# Reviewing a nanobody against an FHIPEP family protein

The starting design is a 122-residue nanobody that sits against helices and an exposed strand of an FHIPEP family type III secretion protein from Enterobacteriaceae. All structures and binding effects here come from computation, not experiment.

Target sequence, possibly a single domain: RQVVMLSGYIEDAIRKGIRQTSGGSFLNMDIEVSDEVMETLAHALRELRNAKKNFVLLVSVDIRRFVKRLIDNRFKSIL

Starting nanobody: EVQLQASGGGFVQPGGSLRLSCAASGSTLSRFAIGWFRQAPGKEREFVSAIGRRGTGYSYYADSVKGRFTISRDNSKNTVYLQMNSLRAEDTATYYCAPAVFSSGSSLYSYWGQGTQVTVSS

Predicted structure:
């Protein structure tokens, strides 16, 4: 089983969109950045689904829960 | 299916400059965030820089090249550029362009091509 990571481009964009509040942190990205992030995630998921080999997407720990939420909310397909 | 070809490499002295080009065939490059990657002999391929689909809206640079390299795109020419200034010996590598999806390689689907060699030596 092989591991792949998202590019630093997309992880940096997500990381910069994290906002801190007294109730915790949440992700808030500009519309243009959000569109770019979601299209890149869609591309990544299509590549992983279409691959003949079993790949696992590894996401940096500090943004992992936000990436999982984006995937779960937008891409409610069987993973 | 997009096929990407990097070009513009060469031999250059330390402190010199080169501009690399990434061109697509069979599709429009403007549909992809494009990244530059490089690989020196015996080392892992590393992510260098990336630019979003809408040109200069969002750009990324690895720390090792920040301030020296500039990525740009010209969608009317279906091309992405990497301007490399203040070149150092450690920048010597084969340079590749690919969709900026994964950190260590092209998407599992994309073709890397042969890349373009950059050699920085006195």
């Amino acid at each position: 089983r092989q591991v792949v990571m998202l590019s630093g481009y997309i992880e940096d964009a997500i990381r910069k969109g994290i906002r801190q509040t007294s109730g915790g942190s949440f992700l808030n990205m500009d519309i243009e950045v959000s569109d770019e992030v979601m299209e890149t995630l869609a591309h990544a998921l299509r590549e992983l689904r279409n691959a003949k080999k079993n790949f696992v997407l590894l996401v940096s720990v500090d943004i992992r829960r936000f990436v999982k939420r984006l995937i779960d909310n937008r891409f409610k397909s069987i993973l | 299916e997009v096929q990407l070809q990097a070009s513009g490499g060469g031999f250059v002295q330390p402190g010199g400059s080169l501009r690399l080009s990434c061109a697509a065939s069979g599709s429009t490059l403007s549909r992809f965030a494009i990244g530059w990657f490089r690989q020196a002999p015996g080392k892992e391929r590393e992510f260098v820089s990336a630019i979003g689909r809408r040109g200069t809206g969002y750009s990324y640079y690895a720390d090792s090249v920040k301030g020296r390299f500039t990525i740009s795109r010209d969608n009317s020419k279906n091309t992405v550029y990497l301007q490399m200034n203040s070149l150092r010996a450690e920048d010597t590598a084969t340079y590749y362009c690919a969709p900026a999806v994964f950190s260590s390689g092209s998407s599992l689907y994309s073709y890397w091509g042969q890349g373009t060699q950059v050699t920085v030596s006195s």

Numbering runs sequentially along each chain rather than following an antibody scheme. The binder's Ala33, Phe47, Ala50, Tyr58 and Tyr60 surround target Tyr9, while its Arg53 reaches an acidic helix face. In CDR3, Val101 and Ser103 pair with the target backbone, and Phe102 rests on a largely hydrophobic patch.

## R53G + S103Y

Binder Arg53 forms salt bridges with target Asp35 and Glu36, and Ser103 pairs with the backbone of target Met5. With both swapped, the mutant ranks worse. Gly53 keeps only a backbone hydrogen bond to target Glu36, and in a shifted pose Tyr103 lies against target Val4, Ala44 and Leu48. Losing either the salt bridges or the backbone pairing could be responsible.

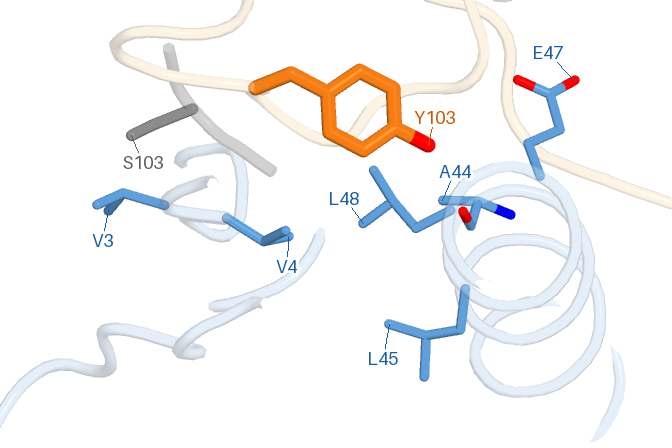
S103Y near target Val4, Ala44 and Leu48, with the old binder overlaid on the new pose (old side chain gray, new orange, target blue). Dashes in these pictures mark polar contacts in a single prediction; only those that persist from model to model count as bonds in the text.

## A33L + I51L + Y109F

Binder Ala33 touches target Tyr9, while Ile51 and Tyr109 only graze target Tyr9 and Glu47, respectively. Predicted binding is essentially unchanged, and the starting design stays. Leu33 adds target Ile10 and Phe109 reaches target Leu48, but losses elsewhere may offset these hydrophobic gains.

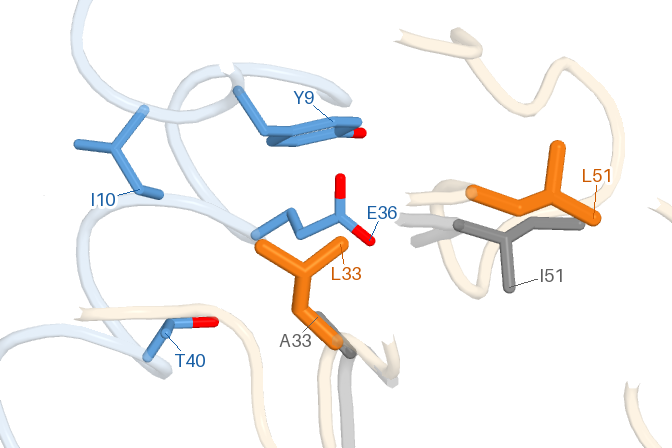
A33L + I51L beside target Tyr9, Ile10, Glu36 and Thr40.

## V101T + F102W

Binder Val101 pairs with target Ser7 and touches Thr40, His43 and Ala44; Phe102 contacts target Val4, Ala44, Glu47, Leu48 and Leu57. The mutant ranks about the same and is not kept. Thr101 preserves the backbone bond, while Trp102 covers much of the same patch and hydrogen-bonds to target Glu47. Another large aromatic apparently fits.

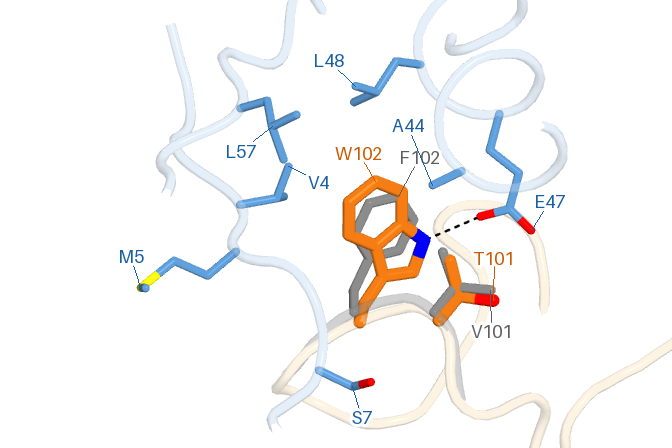
V101T + F102W with target Val4, Ser7, Ala44, Glu47 and Leu48.

## R53P + R54S

Binder Arg53 engages target Asp35, Glu36 and Glu39, whereas Arg54 only brushes target Asp35. Computed binding goes down sharply, and no reliable pose emerges. Removing two positive charges beside an acidic surface is a plausible cause, and proline may also distort CDR2.

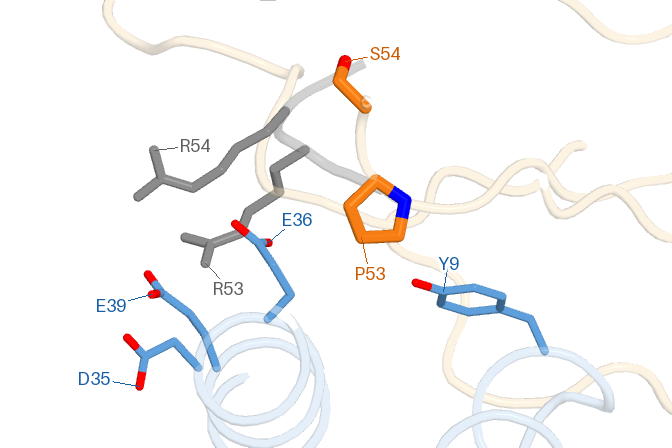
R53P + R54S near target Asp35, Glu36 and Glu39.

## F102L + S103R

Binder Phe102 covers the hydrophobic patch, and Ser103 pairs with target Met5. This mutant is expected to be a far weaker binder. Its placement is uncertain, but leucine may cover too little of the patch, or arginine may disrupt the neighboring backbone pairing.

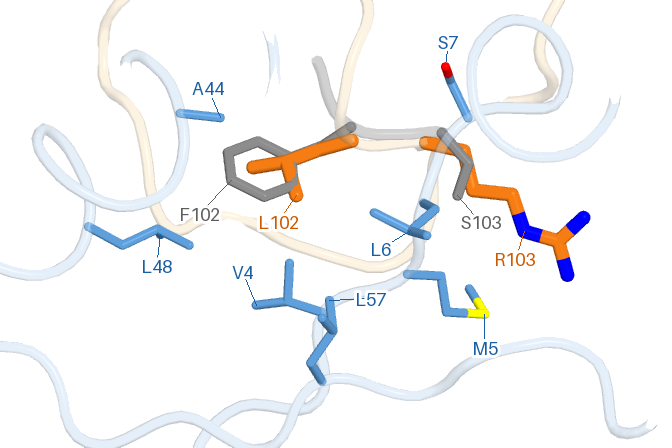
F102L + S103R with target Val4, Met5, Ala44 and Leu48.

## A33H + V101H + S103F

Binder Ala33 lies against target Tyr9, while Val101 and Ser103 bond to the backbone of target Ser7 and Met5. Predicted binding is greatly reduced, with no dependable pose to inspect. Three bulky rings arriving together may prevent the close approach those bonds need.

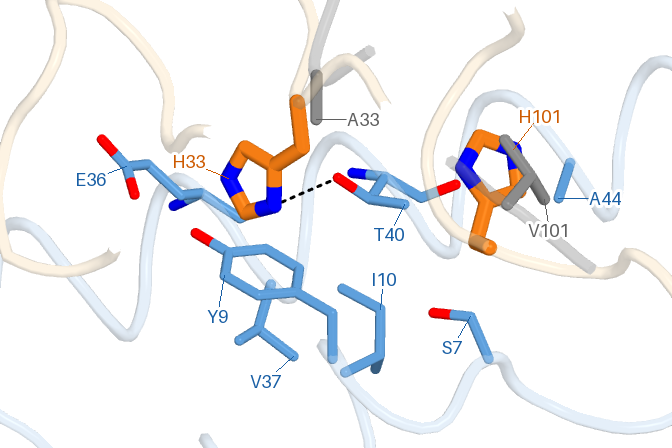
A33H + V101H among target Ser7, Tyr9, Thr40 and Ala44.

## A50V + F102L

Binder Ala50 touches target Tyr9, and Phe102 spans the patch around target Val4 and Leu48. The pair ranks far worse and cannot be placed with confidence. Leu102 appearing in another large loss casts suspicion on it, though valine could also crowd target Tyr9.

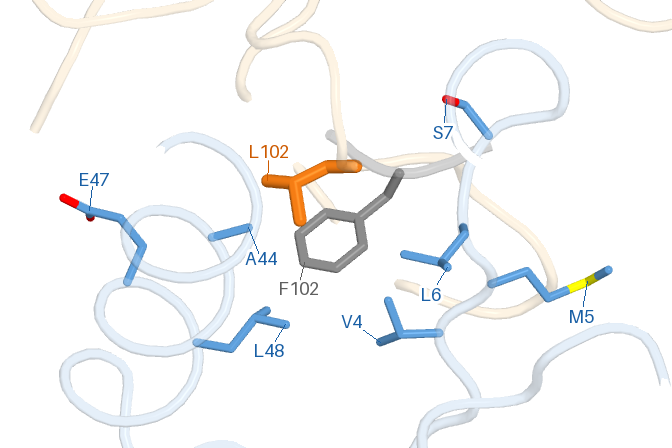
F102L near target Val4, Ala44, Glu47 and Leu48.

## Y58R + S106A

Binder Tyr58 contacts target Tyr9 and hydrogen-bonds to target Asp12 and the Ala13 backbone; Ser106 has no lasting contact. Computed binding goes up, making this the best design so far. Arg58 lies along target Tyr9, Ala13 and Val33 and forms a salt bridge with Asp12, despite the target's nearby Lys16. Binder Arg31 also gains a salt bridge to target Glu39. Charge pairing may help, but Ala106, still out of contact, could act through loop shape. Both swaps carry forward.

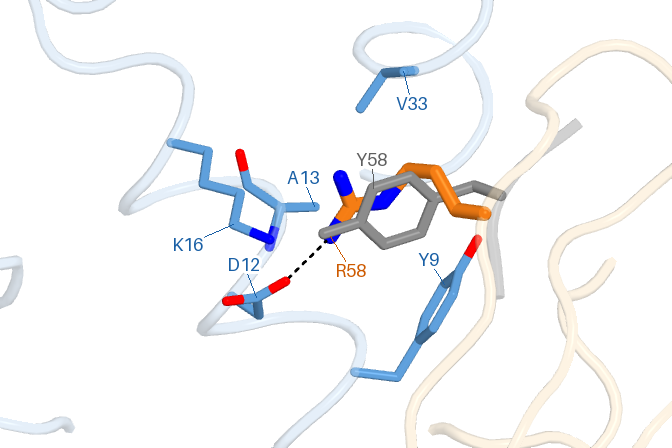
Y58R beside target Tyr9, Asp12, Ala13, Lys16 and Val33.

## R31F + R58S + L108V

Binder Arg31 and Arg58 pair with target Glu39 and Asp12, and Leu108 touches target Val4 and Phe55. The mutant is predicted to bind much more weakly. Phe31 and Ser58 hardly reach the target, and Val108 loses steady contact. A new salt bridge from binder Arg54 to target Glu32 apparently cannot compensate.

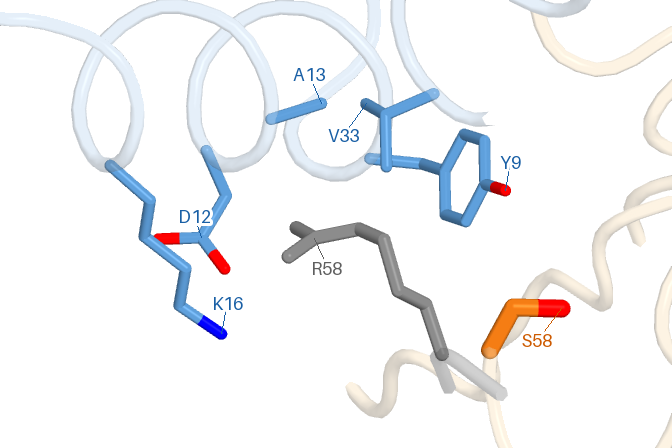
R58S with target Tyr9, Asp12 and Lys16.

## I51D + S104Y

Binder Ile51 grazes target Tyr9, and Ser104 hydrogen-bonds to the backbone of target Met5. Predicted binding is heavily reduced, leaving no trustworthy pose. Position 51 usually faces into a nanobody's core, where aspartate would be costly, and tyrosine may be too long to reproduce serine's bond.

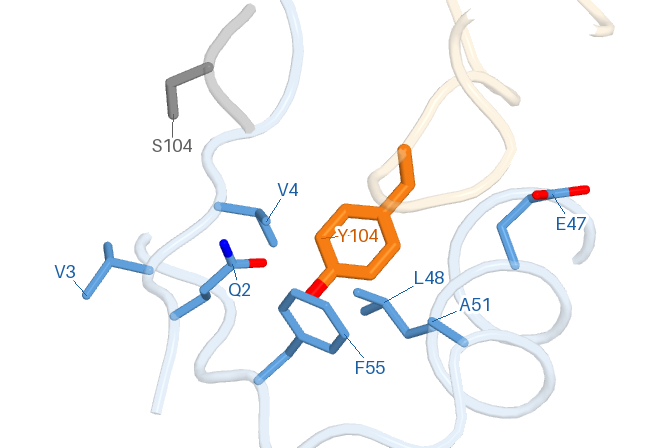
S104Y overlaid on the earlier pose, near target Gln2, Val4, Leu48 and Phe55.

## A33K + S103N

Binder Ala33 contacts target Tyr9, and Ser103 now bonds to the backbone of target Met5 and Leu6. The mutant ranks far worse. No convincing pose is available to explain why, though lysine may bury a long, charged side chain beside target Tyr9.

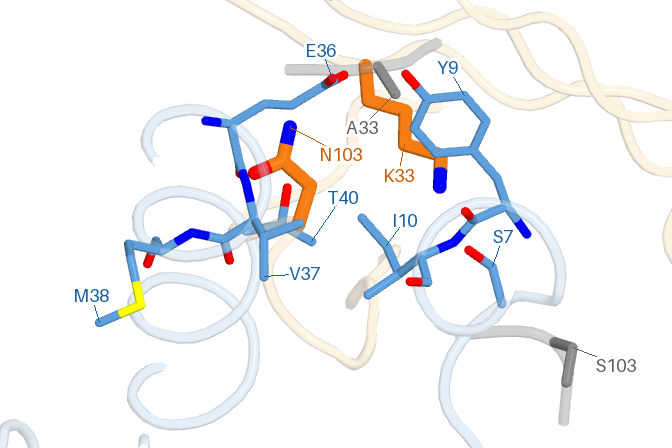
A33K + S103N overlaid on the earlier pose, with target Ser7, Tyr9, Glu36 and Thr40.

## F102Y + S104R

Binder Phe102 rests on target Val4, Ala44 and Leu48, and Ser104 bonds to target Met5. Computed binding goes down steeply, and the pose is unresolved. The added hydroxyl may suit the hydrophobic patch poorly, or arginine may forfeit serine's short hydrogen bond.

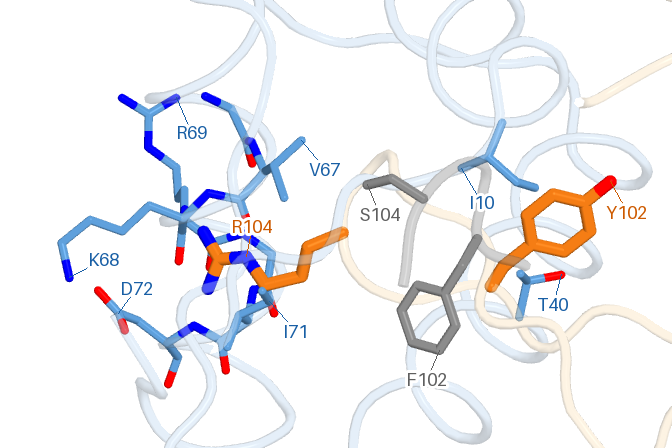
F102Y + S104R overlaid on the earlier pose, with target Ile10, Thr40, Phe66 and Leu70.

## I51L + F102D + L108I

Binder Ile51 skims target Tyr9, Phe102 covers the hydrophobic patch, and Leu108 meets target Val4 and Phe55. A much weaker binder is expected, with no credible placement. Aspartate on a nonpolar surface is the likeliest cause, since the other swaps are conservative and I51L was tolerated in an earlier combination.

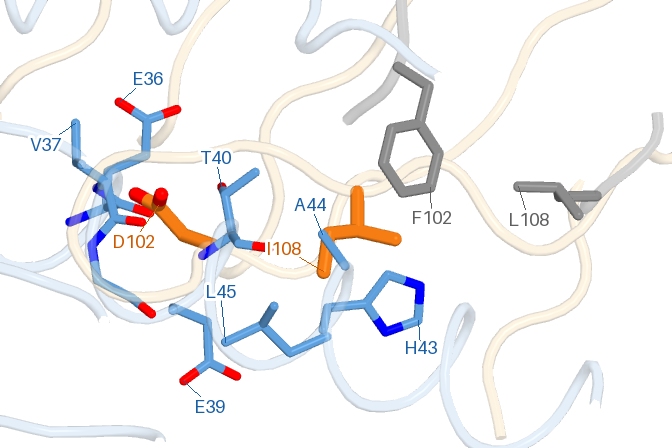
F102D + L108I overlaid on the earlier pose, with target Glu36, Thr40, His43 and Ala44.

## A33P + V101A + S103N

Binder Ala33 touches target Tyr9, Val101 pairs with target Ser7 and touches Thr40 and Ala44, and Ser103 bonds to target Met5 and Leu6. Predicted binding is improved, and all three swaps carry forward. Pro33 contacts target Tyr9, Glu36 and Thr40. Ala101 sheds side-chain packing but keeps its backbone bond, while Asn103 stays paired with target Met5 and also touches Ser7. Less bulk at 101 may let CDR3 settle more comfortably. The presence of Asn103 here also points to lysine as the problem in A33K + S103N.

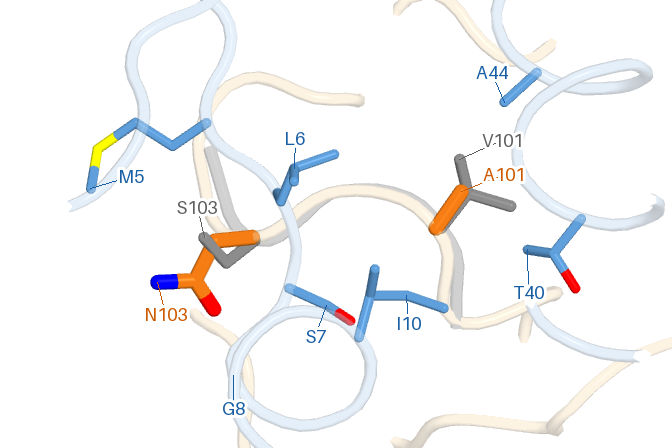
V101A + S103N beside target Met5, Ser7, Thr40 and Ala44.

## P33A + R58Y + N103S

These swaps restore three starting residues. Binder Pro33 touches target Tyr9, Glu36 and Thr40, Arg58 pairs with target Asp12, and Asn103 lies along target Met5 and Ser7. Computed binding holds about level, so the best design so far stays. Tyr58 lacks the salt bridge but still contacts target Tyr9 and Ala13, while Ala33 and Ser103 gain hydrogen bonds to target Thr40 and Leu6.

This mutant differs from the start only by V101A + S106A. That pair therefore seems sufficient for most of the predicted gain, although its contacts do not explain why.

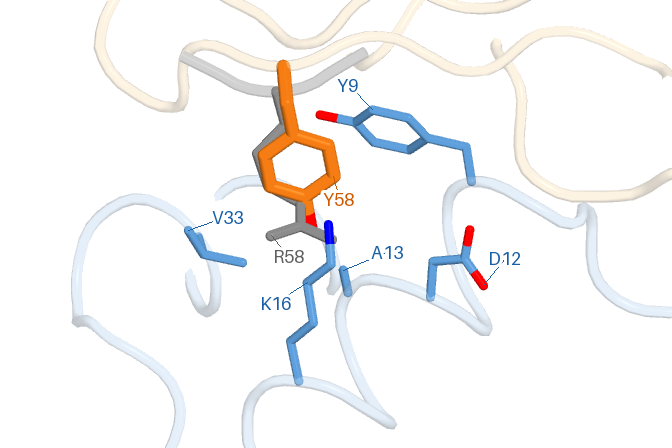
R58Y near target Tyr9, Asp12, Ala13 and Lys16.

## A100S + F102I + Y109I

The backbone of binder Ala100 bonds to target Ser7, Phe102 contacts target Val4, Met5, Leu6, Ala44 and Leu48, and Tyr109 touches target Glu47. The mutant is predicted to bind far more weakly. Ser100 adds a bond to target Ser7, but Ile102 reaches only target Val4 and Met5, and Ile109 loses steady contact. CDR3 probably gives up too much of its hold on the helix.

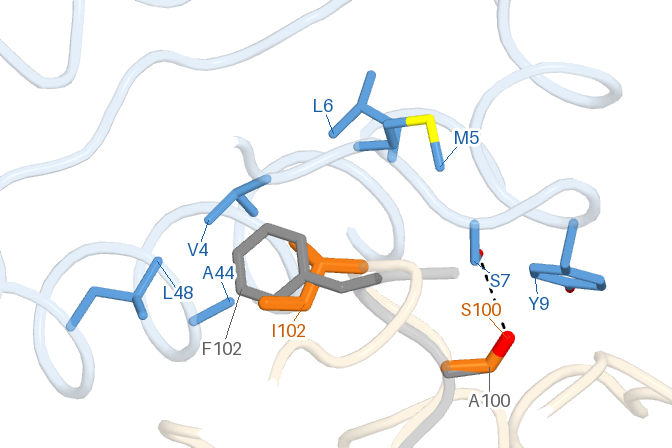
A100S + F102I with target Val4, Met5, Ser7, Ala44 and Leu48.

## The final design and what the target favors

The best design overall carries A33P + Y58R + V101A + S103N + S106A. It ranks far better than the start, with moderate confidence in its predicted interface.

Final sequence: EVQLQASGGGFVQPGGSLRLSCAASGSTLSRFPIGWFRQAPGKEREFVSAIGRRGTGRSYYADSVKGRFTISRDNSKNTVYLQMNSLRAEDTATYYCAPAAFNSGASLYSYWGQGTQVTVSS

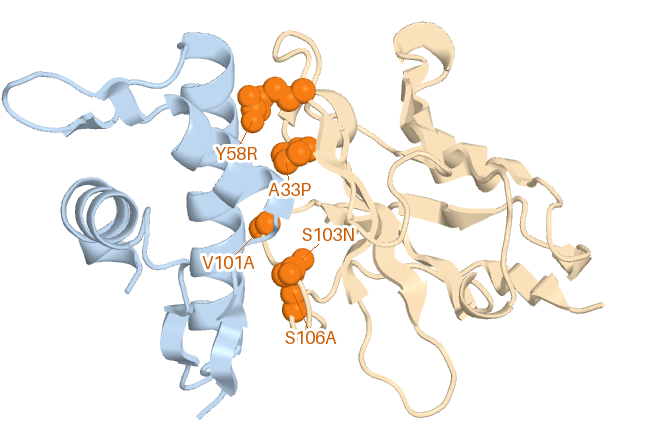
The whole final complex, with the target pale blue, the binder pale orange and side chains that differ from the start as orange spheres.

No swap was tested alone, so preferences at single positions are inferences. The predictions favor a CDR3 whose backbone pairs with target Ser7 and Met5, with a small residue at binder position 101 and serine or asparagine at 103. At 102 they favor phenylalanine or tryptophan, bridging target Val4 to Ala44 and Leu48. Every mutant with leucine, isoleucine, tyrosine or aspartate there ranks far worse.

Around target Tyr9, the favored designs keep binder Ala50 and Tyr60, a nonpolar residue at 33, and arginine or tyrosine at 58. They also retain binder Arg31 and Arg53 facing the acidic helix, along with Ser104 and Leu108, and the top-ranked ones share Ala101 and Ala106. The predictions argue against stripping those arginines, placing histidine or lysine at 33 or a charge at 51, and adding bulky side chains at 101, 103 or 104.